Engineer: The target is the bacterial ribosomal protein S18 acetylase RimI: MEFRRLTEQDLQSLLELYKQLQPDDSLSVEKSKTVWKEIENNPNIQYFGAVDNGKVVSTCYAVYIPNLTRNNRGICFIENVVTDEKYRNRGLASKVIDMAVAYAKEKDCYKVILQSGSARGEAHRFYESKGFDGDSKKAFDMRL

The starting minibinder is: LDELYDILEELMDKGDLEGAYEAVYEYFSNSPYYKITEEDIDYFRKENPIDENISAEEFLKIFMDHSIGDYFGDNDD

Backbone model:
Amino acid sequence: MEFRRLTEQDLQSLLELYKQLQPDDSLSVEKSKTVWKEIENNPNIQYFGAVDNGKVVSTCYAVYIPNLTRNNRGICFIENVVTDEKYRNRGLASKVIDMAVAYAKEKDCYKVILQSGSARGEAHRFYESKGFDGDSKKAFDMRL
Amino acid sequence: LDELYDILEELMDKGDLEGAYEAVYEYFSNSPYYKITEEDIDYFRKENPIDENISAEEFLKIFMDHSIGDYFGDNDD
């Protein structure tokens, strides 16, 4: 099991894992390659994963947002956390999230944000164990 | 989960670490959402050596971090 930043060689495996996150998506490999080139060319986006024999089995990505307040310290947003159902109960999500937090520290961010849609108290307790405060602010989103 | 925490507090006050492993197994294996087996608990114990003097809060934190966190991956809306 290897924990590392993901590259284009991981893309097909990553898309396969994303079917567990968004089963209703109908992404094409060709469209995704184009999007990946955009991601690669953006130094503020970083993908992390747990890789088992070339297979991405847990992942998230982080977006660094430059910021002018807080003495010019940035903000980092974590998205698309998912672990392969056959690889659960192994602490993989925890390690992948730790990589994203380390990236945020490397970028000198003053905070890291993620959102959780789960109503289960266990999800909230997990994220709190990672150091996130689920009670600090309310989140508002709008579906487009 | 508050019920599990209360059980763990009683067990850890007695230093009953084996009881703590049994309690988390029973709680999560009886859930329709989690697929935790005895082999998963054995793996957790191997990867996370724990002293019997641990608090219930720290025990649950380590367990949630290792075993349960892998189930939460829908932060896509």

Analyst: All structures and binding changes here are computational predictions, not observations.

Engineer: What do Asp70 to Asn, in binder helix 4, and Asp77 to Gly, at the tail, do?

Analyst: Predicted binding is weaker, so the start remains the baseline. Asp70 originally hydrogen-bonds to the target backbone from Asn89 to Ala93, and Asp77's backbone to target Arg143. The variant cannot be placed reliably, leaving its contacts unknown.

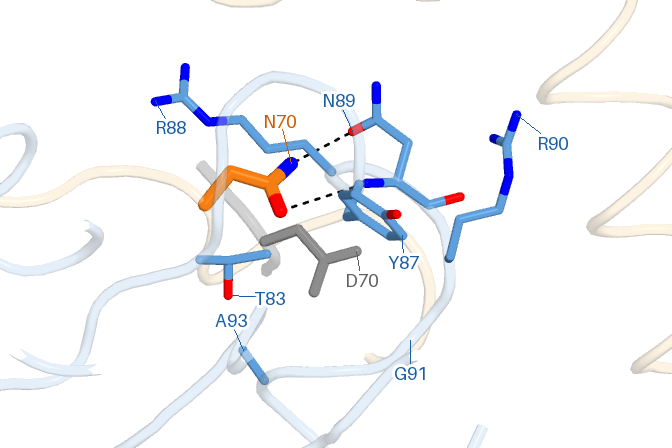
Asp70 to Asn, with the old side chain gray, the new one orange, and target residues including Arg88, Asn89 and Gly91 blue. Only one of the repeated predictions is pictured each time, with dashes for its possible hydrogen bonds; the description keeps to bonds found in a majority of the models.

Engineer: And Ile68 to Asn in helix 4, with Asp74 to Leu in the tail?

Analyst: The calculation disfavors the pair. Ile68 originally just grazes target Glu122, and Asp74 target Leu21, Val81 and Gly117. Without a dependable new pose, the cause is unclear.

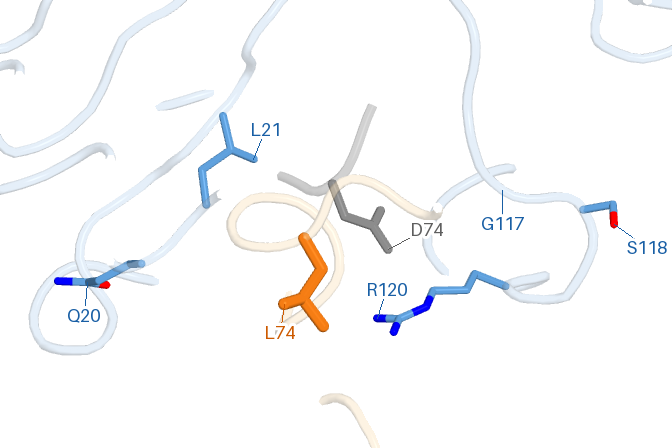
Asp74 to Leu, with target Leu21 and Gly117.

Engineer: What about His66 to Phe in helix 4?

Analyst: Predicted affinity rises, making this the baseline. Phe66 gives up histidine's hydrogen bond to target Asn89, keeps the backbone bond to target Gly91, and rests against both Arg90 and Gly91 there. A nonpolar ring seems to fit this loop better.

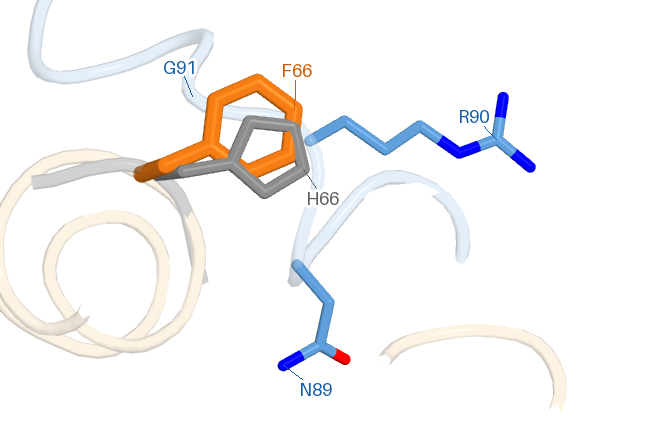
His66 to Phe, beside target Asn89, Arg90 and Gly91.

Engineer: Tyr5 to Glu in helix 1, with Asp74 to Gln?

Analyst: The modelled interaction gets stronger, and both edits stay. Glu5 turns a glancing contact with target Arg125 into a salt bridge. Gln74 removes a negative charge near target Glu79 and trades a hydrogen bond to the target backbone at Asn80 for others at Ile78, Val81 and Gln115. Either charge change could help.

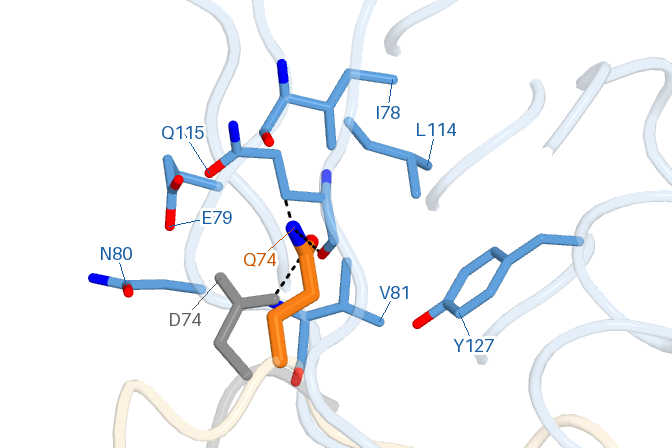
Asp74 to Gln, among target Ile78, Glu79, Val81 and Gln115.

Engineer: How about Asp65 to Glu and Ser67 to Phe in helix 4, plus Phe72 to Leu and Gly73 to Asn just beyond?

Analyst: Predicted binding is stronger, and all four join the baseline. Glu65 only leans on target Lys130, losing a salt bridge there and a hydrogen bond to target Ser94. Phe67 replaces a backbone bond to target Asn89 with packing. Leu72 leaves target Glu122 and adds target Val81 and Tyr127, plausibly a better hydrophobic fit, while Asn73 makes little contact. No edit can be credited alone.

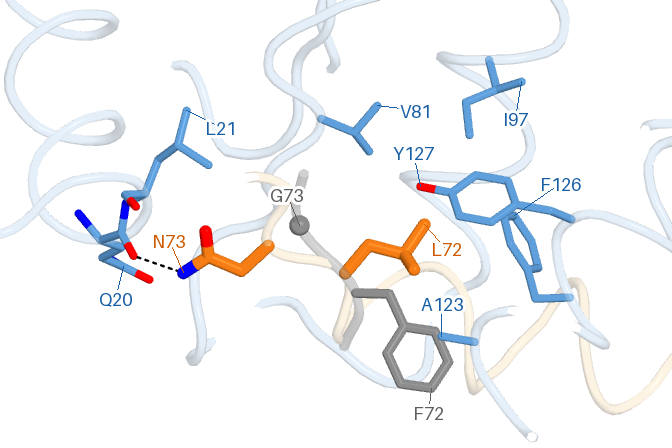
Phe72 to Leu and Gly73 to Asn, with target Val81, Phe126 and Tyr127.

Engineer: Glu52 to Lys, in a binder loop?

Analyst: Predicted affinity is essentially unchanged, so the baseline stands. Neither residue makes lasting contact with the target.

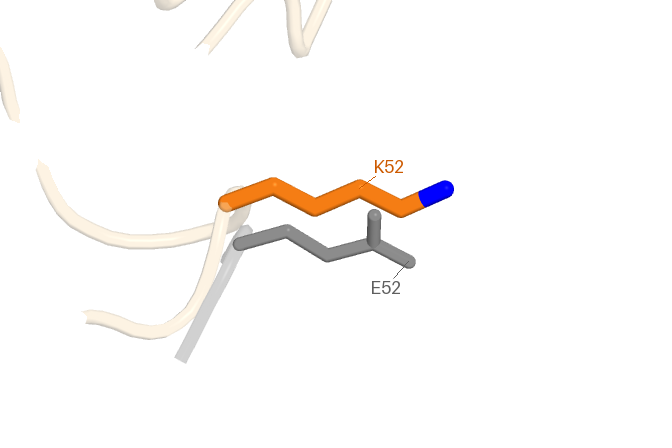
Glu52 to Lys, with no target residue close enough to draw.

Engineer: What about Leu1 to Tyr and Ile36 to Thr in loops, with Phe66 to Trp and Tyr71 to Gly in helix 4?

Analyst: Predicted binding is much weaker. Gly71 lacks tyrosine's packing against target Arg88 and Asn89 and its hydrogen bond to the latter. Tyr1 loses target Glu122, and Thr36 a faint touch on target Asn89, while Trp66 retains the old contacts. Losing the Tyr71 ring may matter, but that edit is not isolated.

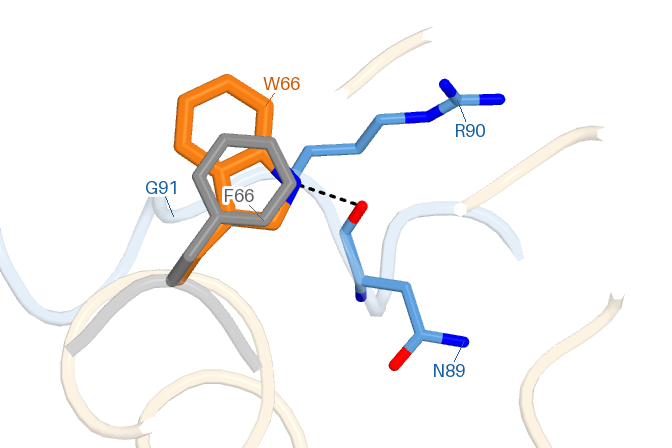
Phe66 to Trp, beside target Asn89, Arg90 and Gly91.

Engineer: Met64 to Tyr in helix 4, with Asp70 to Thr and Leu72 to Phe?

Analyst: Predicted affinity falls sharply, and no trustworthy pose emerges. In the baseline, Met64 lies against target Glu122 and Arg125, and Leu72 in the hydrophobic patch. Asp70's carboxylate probably suits the target's backbone amides better than a neutral group, though neither of its replacements comes alone.

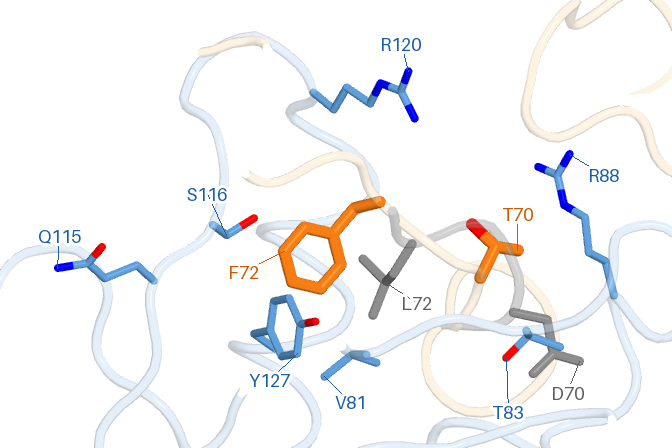
Asp70 to Thr and Leu72 to Phe, with target Val81, Thr83, Arg88 and Tyr127.

Engineer: And Tyr33 to Arg, in a binder loop?

Analyst: The modelled interaction is about as strong, and the edit is not kept. Both residues touch target Arg120, but arginine brings like charges together. Elsewhere, binder Met64 gains target Phe126 while binder Tyr27 loses its hydrogen bond to target Glu122, perhaps balancing out.

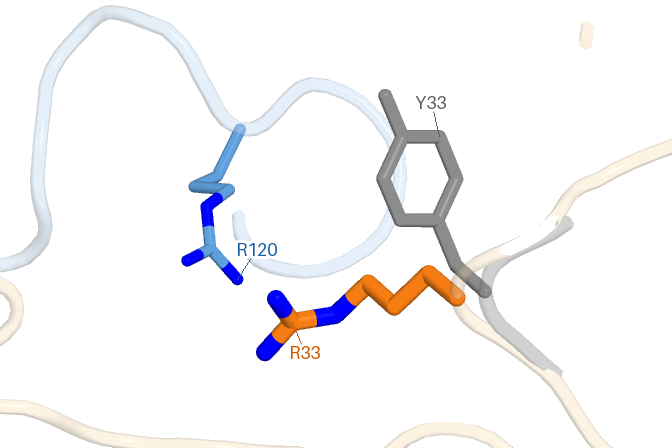
Tyr33 to Arg, beside target Arg120.

Engineer: What if Tyr33 to Arg comes with Met64 to Leu and, in another loop, Asn48 to Val?

Analyst: The calculation favors this variant, which becomes the baseline. Leu64 keeps target Arg125 and exchanges target Glu122 for Phe126, a natural partner for leucine. Arg33 leaves target Arg120, and position 48 stays off the interface. Better hydrophobic packing is a plausible but unisolated cause.

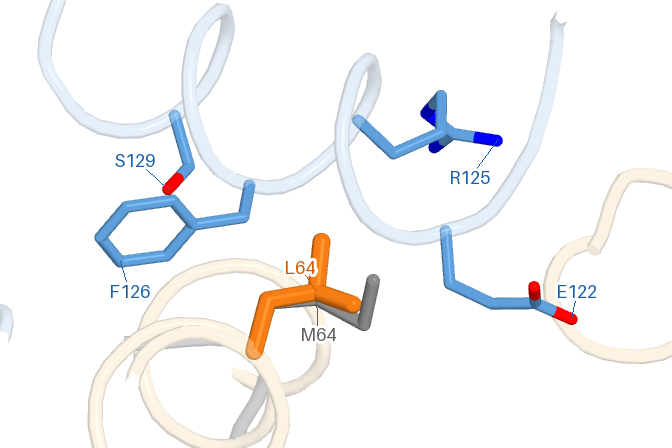
Met64 to Leu, with target Glu122, Arg125 and Phe126.

Engineer: Leu1 to Glu, Glu65 to Ala, Leu72 to Gln and Asn73 to Lys?

Analyst: Predicted affinity falls. Glu1 and Lys73 gain hydrogen bonds to the target backbone but sit near like charges, target Glu122 and Arg88 respectively. Ala65 loses target Lys130, and Gln72 loses target Val81 while bringing a polar group into the hydrophobic patch. Any of these could contribute.

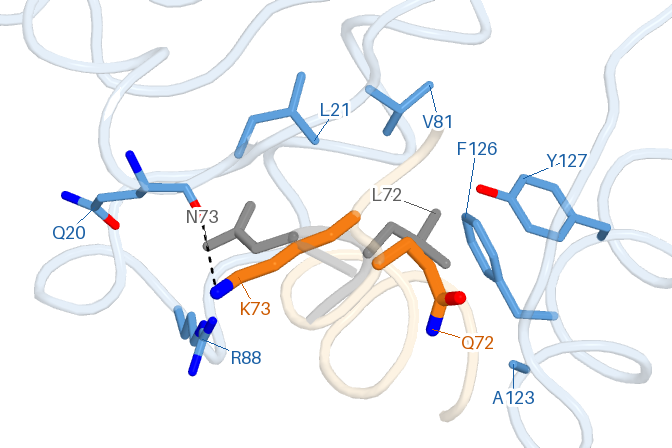
Leu72 to Gln and Asn73 to Lys, with target Gln20, Val81, Arg88 and Phe126.

Engineer: How do Leu60 to Trp and Ile68 to His fare in helix 4?

Analyst: The modelled interaction gets far weaker. Ile68 nestles against target Glu122 and Phe126 in the baseline, whereas His68 only brushes them. Trp60 loses a marginal contact with target Arg125. Poorer packing may be responsible.

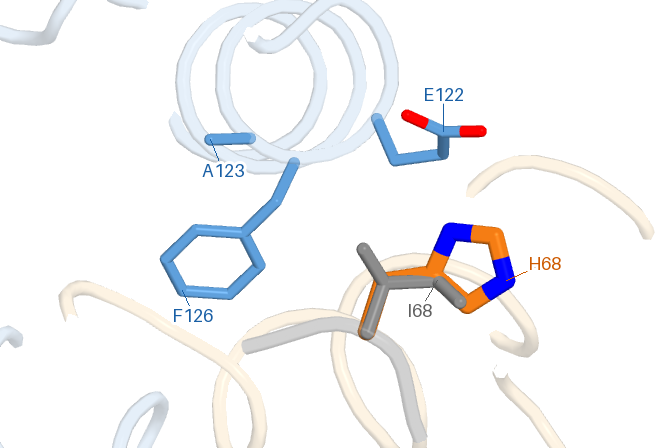
Ile68 to His, with target Glu122, Ala123 and Phe126.

Engineer: Leu1 to Tyr, with Lys61 to Tyr and Phe67 to Met in helix 4?

Analyst: The calculation strongly disfavors them. All three keep their target partners: Glu122 and Arg125 for Tyr1, which adds Gly121, Ser129 for Tyr61, and Asn89 for Met67. The cost may be indirect, since binder Asp2 loses its salt bridge to target Arg125 and binder Ile68 its contact with target Phe126.

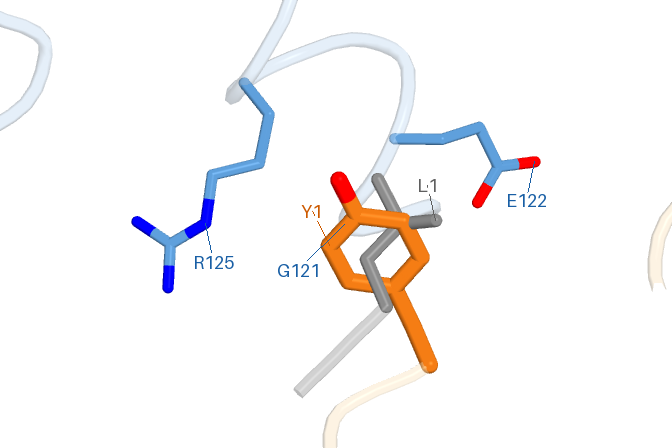
Leu1 to Tyr, beside target Gly121, Glu122 and Arg125.

Engineer: Ile7 to Glu, in helix 1?

Analyst: Predicted binding holds about level, and the baseline stays. Neither side chain steadily engages the target.

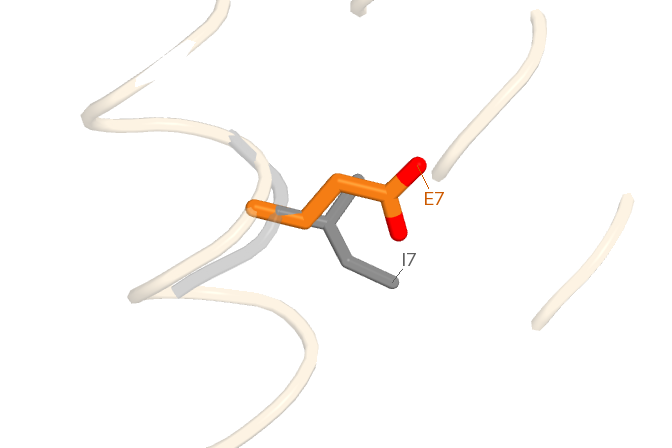
Ile7 to Glu, with no target residue within drawing range.

Engineer: What about Lys61 to Arg with Phe67 to Leu?

Analyst: Predicted affinity falls steeply. Arg61 loosens the contact with target Ser129, Leu67 still meets target Asn89, and binder Phe66 loses a backbone bond to target Arg90. These modest shifts do not fully explain the drop.

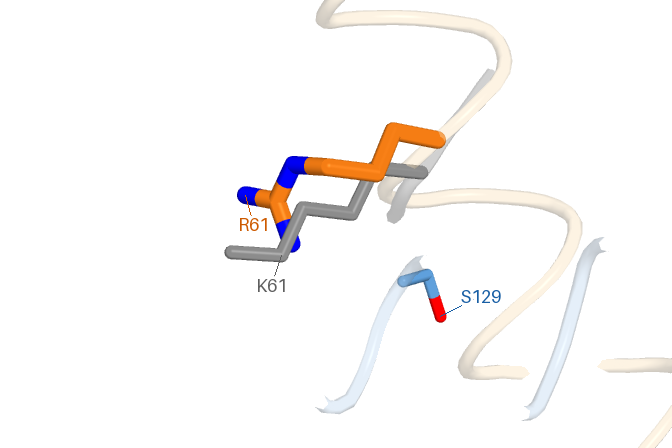
Lys61 to Arg, beside target Ser129.

Engineer: And Tyr34 to His, in a binder loop, with Glu65 to Leu?

Analyst: Predicted binding is weaker. His34 still meets target Glu122, and Leu65 keeps target Lys130 while adding Phe126 and Ser129 on that helix. Packing offers no explanation, though removing an acid near the lysine might.

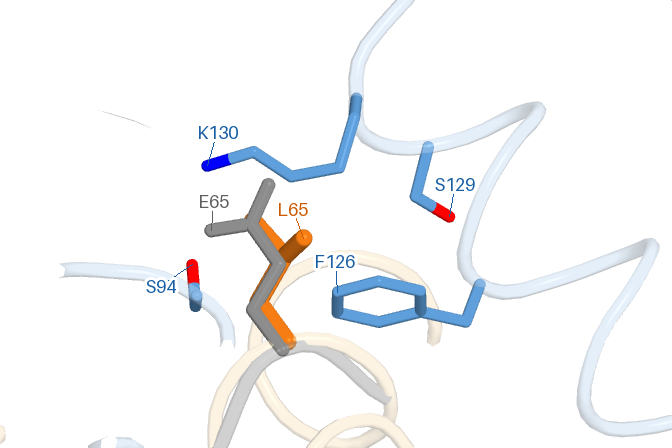
Glu65 to Leu, with target Phe126, Ser129 and Lys130.

Engineer: Which design comes out best?

Analyst: The baseline carrying Tyr5 to Glu, Tyr33 to Arg, Asn48 to Val, Met64 to Leu, Asp65 to Glu, His66 to Phe, Ser67 to Phe, Phe72 to Leu, Gly73 to Asn and Asp74 to Gln. Its interface is confidently modelled, and its predicted binding is far stronger than the start's.

Its sequence is: LDELEDILEELMDKGDLEGAYEAVYEYFSNSPRYKITEEDIDYFRKEVPIDENISAEEFLKIFLEFFIGDYLNQNDD

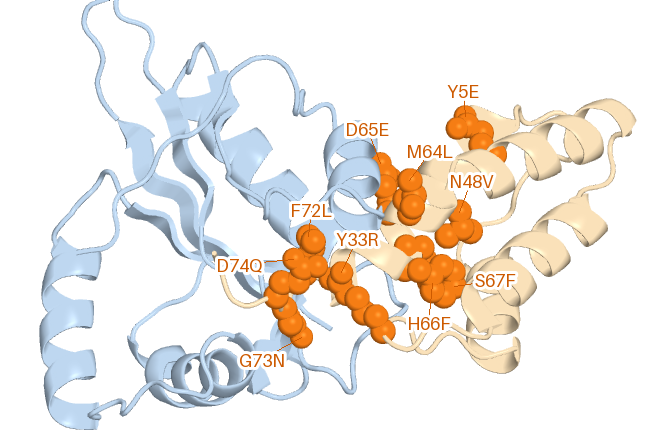
The final complex, with the target pale blue, the binder pale orange, and side chains that differ from the start as orange spheres.

Engineer: What does this target want from a binder?

Analyst: Along the target's Arg88 to Ala93 stretch, the predictions favor a binder with a small acid, Asp70, bonding to the backbone, flanked by aromatic Phe66, Phe67 and Tyr71. Around target Phe126, they favor aliphatic Leu64, Ile68 and Leu72. Binder acids Asp2 and Glu5 pair with target Arg125, neutral Gln74 avoids repelling target Glu79, and binder Lys61 and Glu65 meet target Ser129 and Lys130.

The calculation disfavors variants that replace Asp70, strip the rings from binder positions 67 or 71, put polar residues at 68 or 72, or make 65 nonpolar. Only Phe66's predicted gain comes from a lone edit, so the other preferences are inferred from contacts and combined edits.